User: What surface does this nanobody cover on TraM, a transcriptional repressor from Brucella intermedia?

Target: MGREDLESLAVDALVEHRKLAAKAEALFGDLPEEQRNGSSPGGPAYLGYVKAMIAMHAQMTALSSLLGVLGYVPAVPEP

Starting nanobody: QVQLQESGGGLVQPGGSLRLSCAASGTIGRLDNAGWYRQAPGKERELVASINNDGDLKYAESVEGRFTISRDNVKNTLYLQMNSLKPEDTAMYYCRDLILNSWGQGTQVTVSS

Here is the predicted structure of the unmutated complex.
Amino acid sequence: MGREDLESLAVDALVEHRKLAAKAEALFGDLPEEQRNGSSPGGPAYLGYVKAMIAMHAQMTALSSLLGVLGYVPAVPEP
Amino acid sequence: QVQLQESGGGLVQPGGSLRLSCAASGTIGRLDNAGWYRQAPGKERELVASINNDGDLKYAESVEGRFTISRDNVKNTLYLQMNSLKPEDTAMYYCRDLILNSWGQGTQVTVSS
């Protein structure tokens, strides 16, 4: 696989990672303060946030592998 | 959102040392691929040092041997140890998260001639 193809995969993975991060951030911000500060964790909203965090971190593993092979973090083109 | 806050800048004599810190806060900050950049007045922002997820380090030629980048993953903090400072190192220093493309507000380093 050539560098152009690796870079394209890494750019796509960066875009996906940023979407997952934004989703996790949004779900965190929607939690009641006592859940955000950890004094009352649990329930469906908190579980939704935890699932989003798991998805984001799991995807980061694949992204890290791609970046390790590519050797640099490519620029993500802006629309 | 990741929030990056630099600290440790200041006024120092030539030959002196400073240690910059960059604290990442928020639920998603990890500094897995991060670096220090600097911008002197009238110049473009340039890479000073970077560290990737594997711990590989890169340095600008002008600072190699004098500056050391490091990361504390427990504190989620990026450091830049600057030794043997020169007047040409005078700049605003910025921390950057390359994954999220996030920048700090910067910390001023001034080396008196």

Advisor: It covers a largely helical surface with nonpolar patches among polar side chains. CDR1 lies against target Ala21, Phe28, Met56, His57, Met60 and Val73, while CDR3 reaches target Leu14, Arg18 and their surroundings. All structures and binding effects here come from computation, not measurement. Numbering is sequential along each chain, with no antibody scheme.

User: What do the binder substitutions I28V and L98V do?

Advisor: Ile28 touches target Ala21 and Met56, and Leu98 touches target Val73. Predicted binding is essentially unchanged, so the start remains the running best. The valines keep those contacts, and Val98 adds a backbone hydrogen bond to target Arg18. Smaller nonpolar side chains apparently suffice.

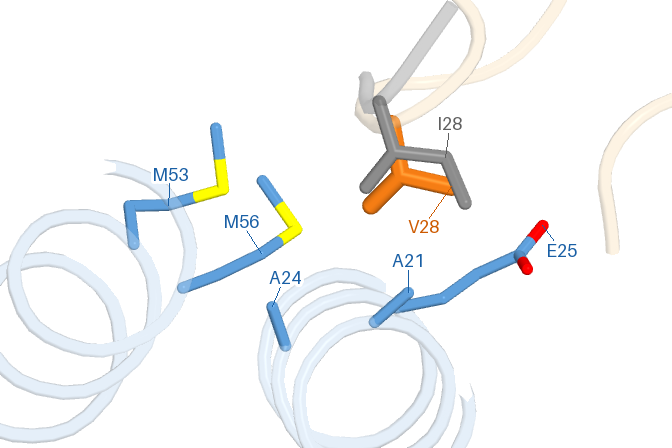
I28V is shown near target Ala21 and Met56, with the old side chain gray, the new one orange and target residues blue. Dashes in these pictures mark polar contacts in a single prediction; a bond that most other predictions lack is treated as absent in the text.

User: What about N33R with N52S? Asn33 meets target Val73, while Asn52 has no steady partner.

Advisor: The predicted effect is strongly negative, and neither is kept. The mutant cannot be placed reliably, but arginine's charge may suit the nonpolar surroundings poorly.

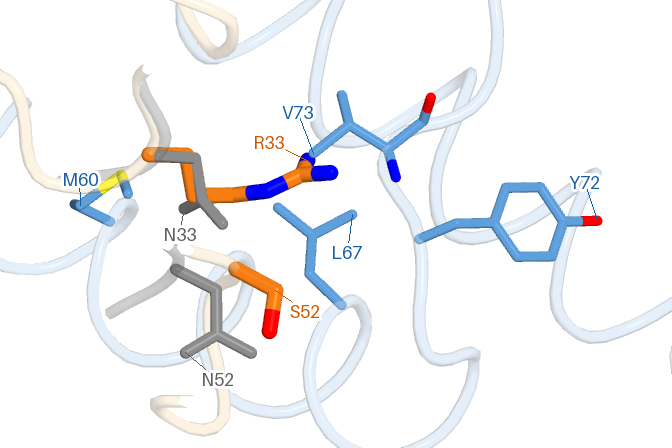
N33R and N52S are overlaid on the earlier pose, near target Met60, Leu67 and Val73.

User: And I28F with R30D?

Advisor: Ile28 rests on target Ala21 and Met56; Arg30 hydrogen-bonds to target His57 and touches target Met60. The pair is predicted to be harmful and is dropped. Its pose is uncertain, though added bulk at 28 or a short acid at 30 could be responsible.

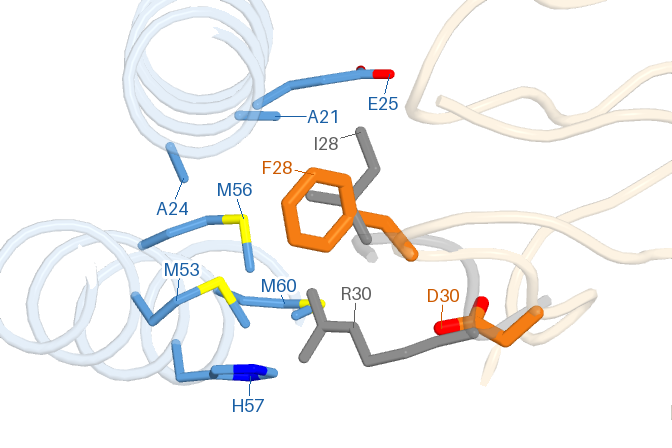
I28F and R30D appear with target Ala21, Met56, His57 and Met60.

User: How do N33Y and N101D fare? Asn33 touches target Val73, and Asn101 grazes target Arg18.

Advisor: The modelled interface improves, making this the running best. Tyr33 reaches target Met60 and Leu67 as well as Val73, while Asp101 still only grazes target Arg18. An aromatic ring probably covers this nonpolar patch better, though the added negative charge may also contribute.

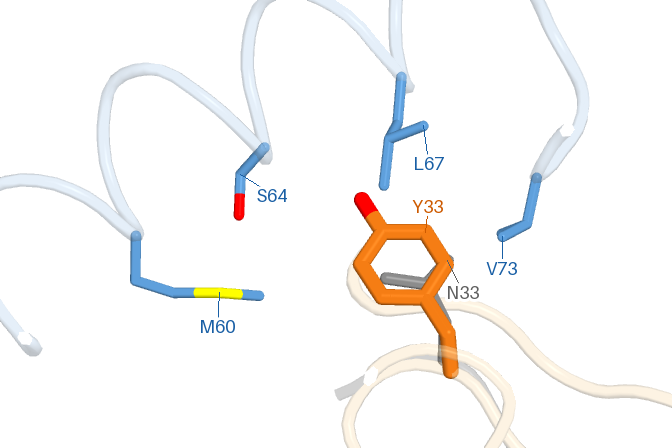
N33Y is shown beside target Met60, Leu67 and Val73.

User: What follows from T27Y with Y33I? Thr27 meets target Phe28, and Tyr33 covers that patch.

Advisor: Predicted binding is reduced, so the running best stays. No dependable pose emerges. Isoleucine may lack the ring's reach, or tyrosine may crowd position 27.

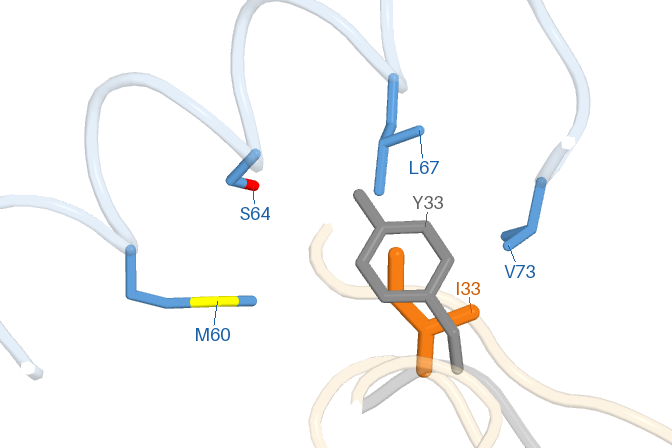
Y33I appears near target Met60, Leu67 and Val73.

User: What about L98Q with I99W?

Advisor: Leu98 touches target Val73. Ile99 sits among target Leu14, His17, Met60 and Leu63, with a backbone hydrogen bond to target Arg18. There is a large predicted loss, and the pair is discarded. The placement is unresolved, but tryptophan may be too bulky for isoleucine's niche.

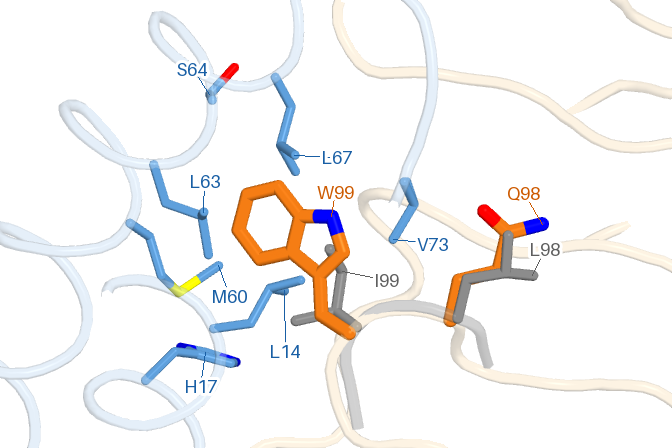
I99W and L98Q are drawn with target Leu14, Met60 and Val73.

User: And D32P, Y33N and D101N? Asp32 brushes target Met60, Tyr33 covers its patch, and Asp101 grazes target Arg18.

Advisor: The modelled interface deteriorates sharply, and none is kept. This mutant, which has no reliable pose, undoes both earlier accepted substitutions and adds a proline that may distort CDR1.

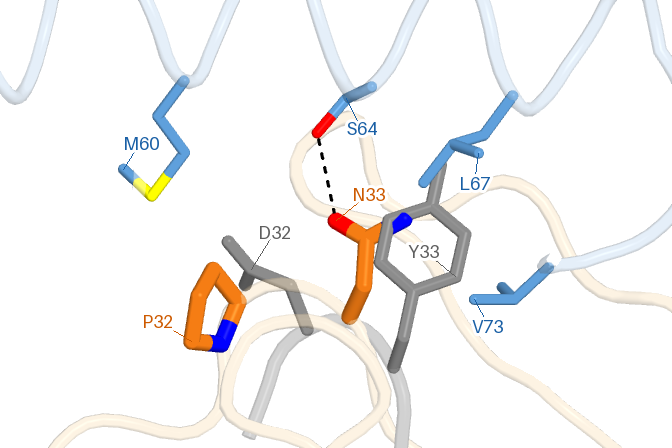
Y33N and D32P appear beside target Met60, Leu67 and Val73.

User: How about L98Q with L100F? Leu98 meets target Val73, and Leu100 only skims target His17, Arg18 and Ala21.

Advisor: The predicted effect is positive, and both join the running best. Gln98 still touches target Val73, and Phe100 lies against target Arg18 and Ala21. Elsewhere, binder Asn53 gains a hydrogen bond to target Ser64, while Ile99 loses contact with target His17. The flat ring plausibly covers the helix better. Since glutamine is tolerated here, Trp99 looks the likelier cause of the earlier loss.

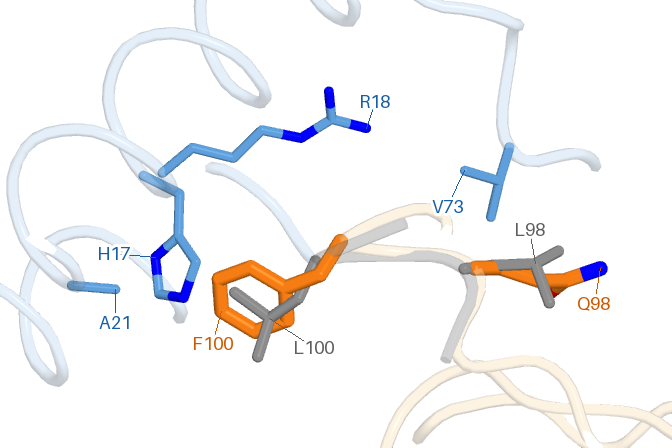
L100F and L98Q are shown with target Arg18, Ala21 and Val73.

User: What do D32N and Y33R do? Asp32 now touches target Met60, and Tyr33 touches target Leu67 and Val73.

Advisor: They are predicted to be very harmful and are dropped. No trustworthy contacts explain this, but another loss involving Arg33 suggests that the patch disfavors its charge.

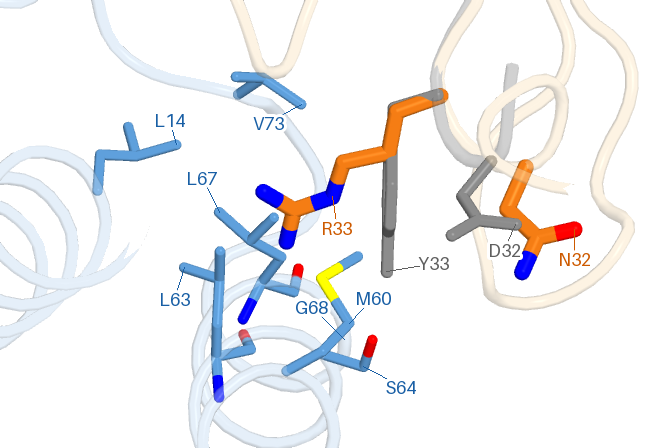
Y33R and D32N are overlaid on the earlier pose, beside target Met60, Leu67 and Val73.

User: And T27V with R30F? Thr27 meets target Phe28 and Tyr49, and Arg30 lies against target His57.

Advisor: The pair is predicted to be harmless but no advance, so the running best stands. Val27 keeps both contacts and adds target Met53, while Phe30 still meets target His57. Nonpolar contact can apparently serve at both positions.

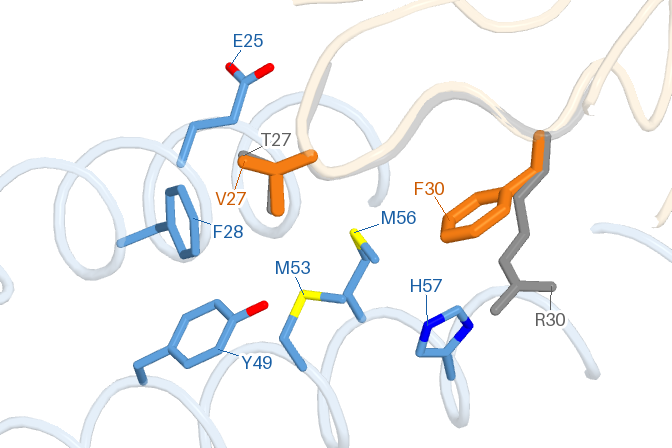
T27V and R30F appear with target Phe28, Tyr49, Met53 and His57.

User: What about T27S with I99T?

Advisor: Thr27 touches target Phe28 and Tyr49; Ile99 touches target Leu14 and has its backbone bond to target Arg18. Predicted binding is greatly reduced, and neither carries forward. The pose is uncertain. Both substitutions remove nonpolar surface, and threonine may be too small and polar beside target Leu14.

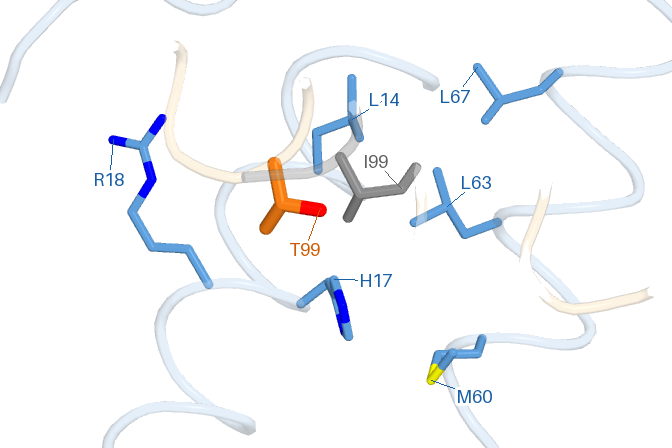
I99T is shown among target Leu14, Arg18 and Met60.

User: And T27N, I99D and F100T? Thr27 and Ile99 have those same partners, and Phe100 covers target Arg18 and Ala21.

Advisor: The predicted loss is large, leaving the running best in place. No convincing pose is found. Burying aspartate near leucine is probably costly, as losing the ring may be, but the three effects cannot be separated.

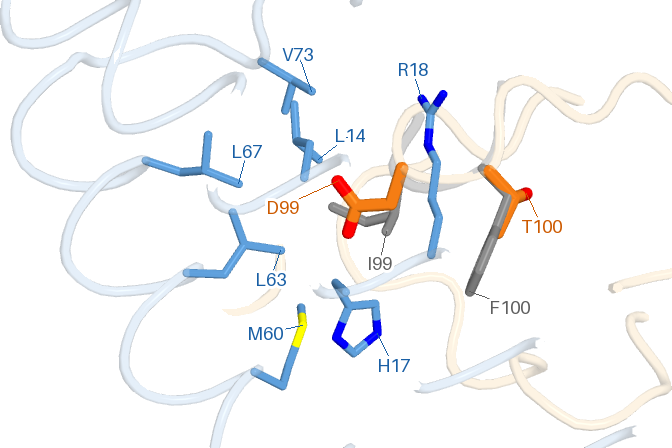
I99D and F100T are overlaid on the earlier pose, near target Leu14, His17 and Arg18.

User: How does I28F with Y33A fare? Ile28 touches target Ala21 and Met56, and Tyr33 touches target Leu67 and Val73.

Advisor: The predicted effect is strongly negative, so both are dropped. Phe28 keeps the old contacts and adds target Ala24, Glu25 and Met53, but Ala33 hardly reaches target Val73. Binder Asn53 settles against target Met60 and Ser64, while Arg30 loses target His57. Extra contact at 28 seemingly cannot make up for the tyrosine, and the phenylalanine may itself shift the loop.

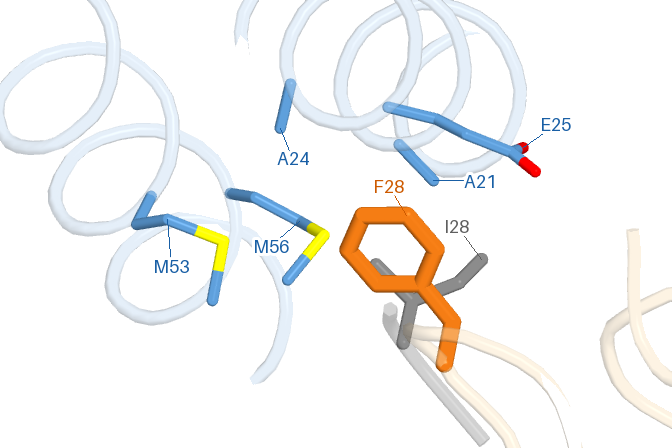
I28F appears with target Ala21, Ala24, Glu25, Met53 and Met56.

User: What about I28V, D54G and L57T? Ile28 meets target Ala21 and Met56, while Asp54 and Leu57 in CDR2 have no lasting target contact.

Advisor: Predicted binding is improved, and this mutant becomes the running best. Val28 keeps the same partners, and Gly54 and Thr57 gain none, so the contacts do not explain the result.

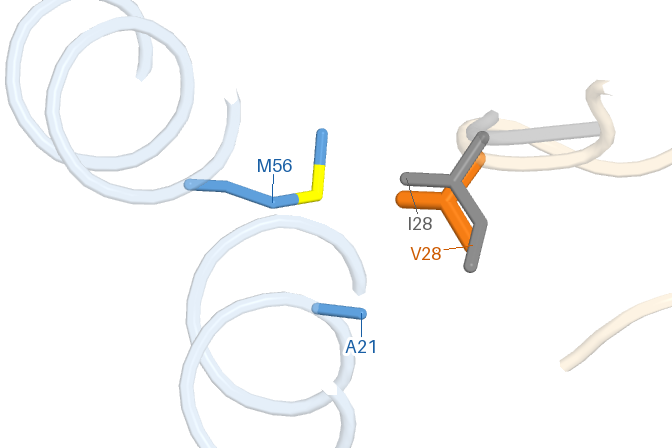
I28V is drawn beside target Ala21 and Met56.

User: And G29A with N53D? Gly29 in CDR1 has no steady partner, and Asn53 hydrogen-bonds to target Ser64.

Advisor: Together they are predicted to be helpful, and both carry forward. Ala29 makes no steady contact either, and Asp53 keeps the bond. A carboxylate may accept that hydrogen bond more strongly, or alanine may stiffen the loop.

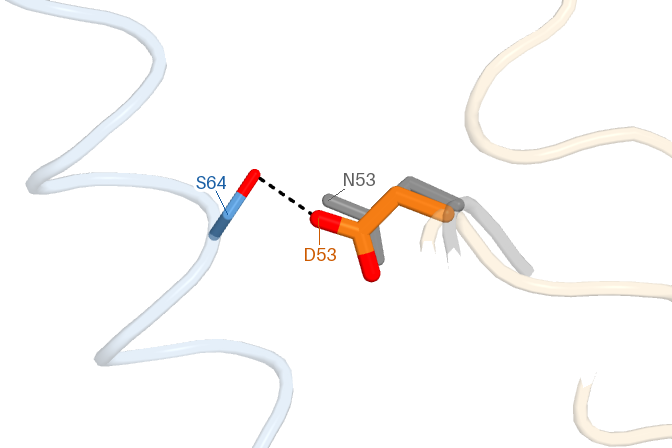
N53D is shown with target Ser64.

User: What do R30Y and D32I do? Arg30 touches and hydrogen-bonds to target His57, and Asp32 brushes target Met60.

Advisor: The modelled interface deteriorates greatly, so the running best holds. Tyr30 bonds to target His17 instead, Ile32 rests on target Met60, and Thr27 gains contact with target Glu25. Leaving target His57, or losing a small polar residue at 32, may outweigh these additions.

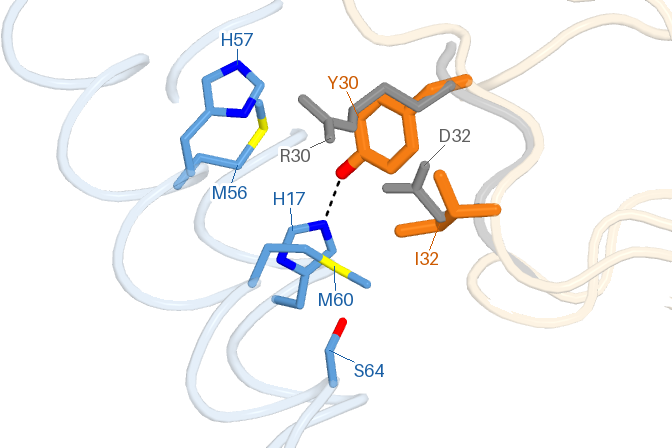
R30Y and D32I appear with target His17, His57 and Met60.

User: How about D32S, Y33R and I99L?

Advisor: Asp32 skims target Met60, and Tyr33 covers target Met60, Leu67 and Val73. Ile99 meets target Leu14 and Met60, with its backbone bond to target Arg18. This mutant brings a large predicted loss and is set aside. Its placement is unclear. Arg33 is again a suspect, so leucine at 99 cannot be judged alone.

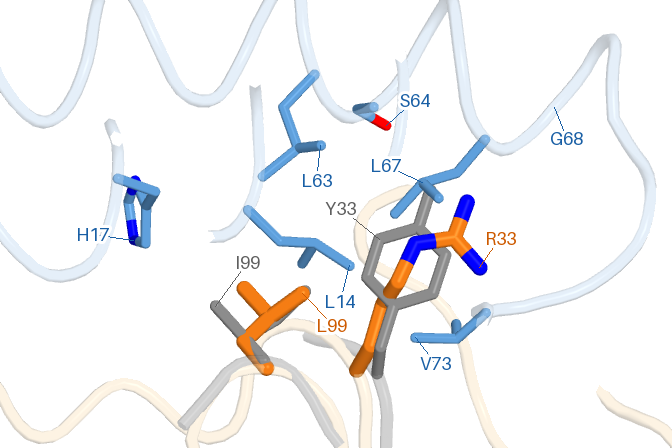
I99L and Y33R are drawn near target Leu14, Leu67 and Val73.

User: Which design is best overall?

Advisor: It carries I28V, G29A, N33Y, N53D, D54G, L57T, L98Q, L100F and N101D. Predicted binding is greatly improved over the start, and the interface is modelled with confidence.

Final nanobody: QVQLQESGGGLVQPGGSLRLSCAASGTVARLDYAGWYRQAPGKERELVASINDGGDTKYAESVEGRFTISRDNVKNTLYLQMNSLKPEDTAMYYCRDQIFDSWGQGTQVTVSS

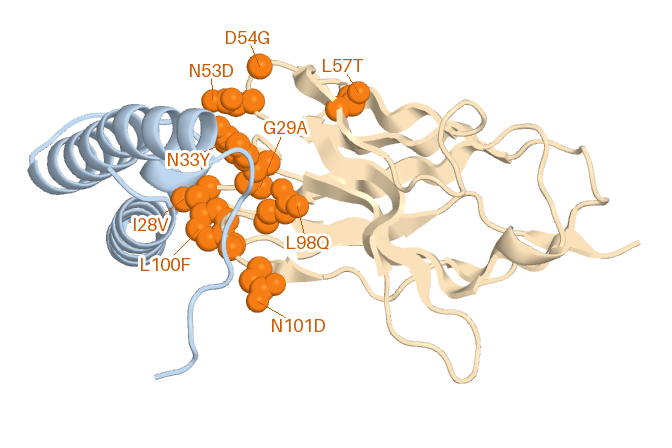
The whole final complex shows the target in pale blue and the binder in pale orange, with side chains that differ from the start as orange spheres.

User: What does this target want from a binder?

Advisor: The predictions favor well-fitted nonpolar contact: tyrosine at 33 over target Met60, Leu67 and Val73; isoleucine at 99 against target Leu14 and Met60; phenylalanine at 100 on target Arg18 and Ala21; and a compact branched residue at 28 by target Ala21 and Met56.

Around these, they favor threonine or valine at 27 beside target Phe28, a residue at 30 that stays on target His57, and a hydrogen-bond acceptor at 53 for target Ser64. Position 98 accepts several side chains. In the final model, binder Gln1 and Lys58 also hydrogen-bond to the target backbone at Arg18 and Gly71, respectively.

The predictions disfavor arginine or smaller replacements for tyrosine at 33, bulky or polar residues at 99, and phenylalanine at 28. Every mutant replacing Asp32 also has a large predicted loss. Because the substitutions always come in groups, each single-position preference remains an inference.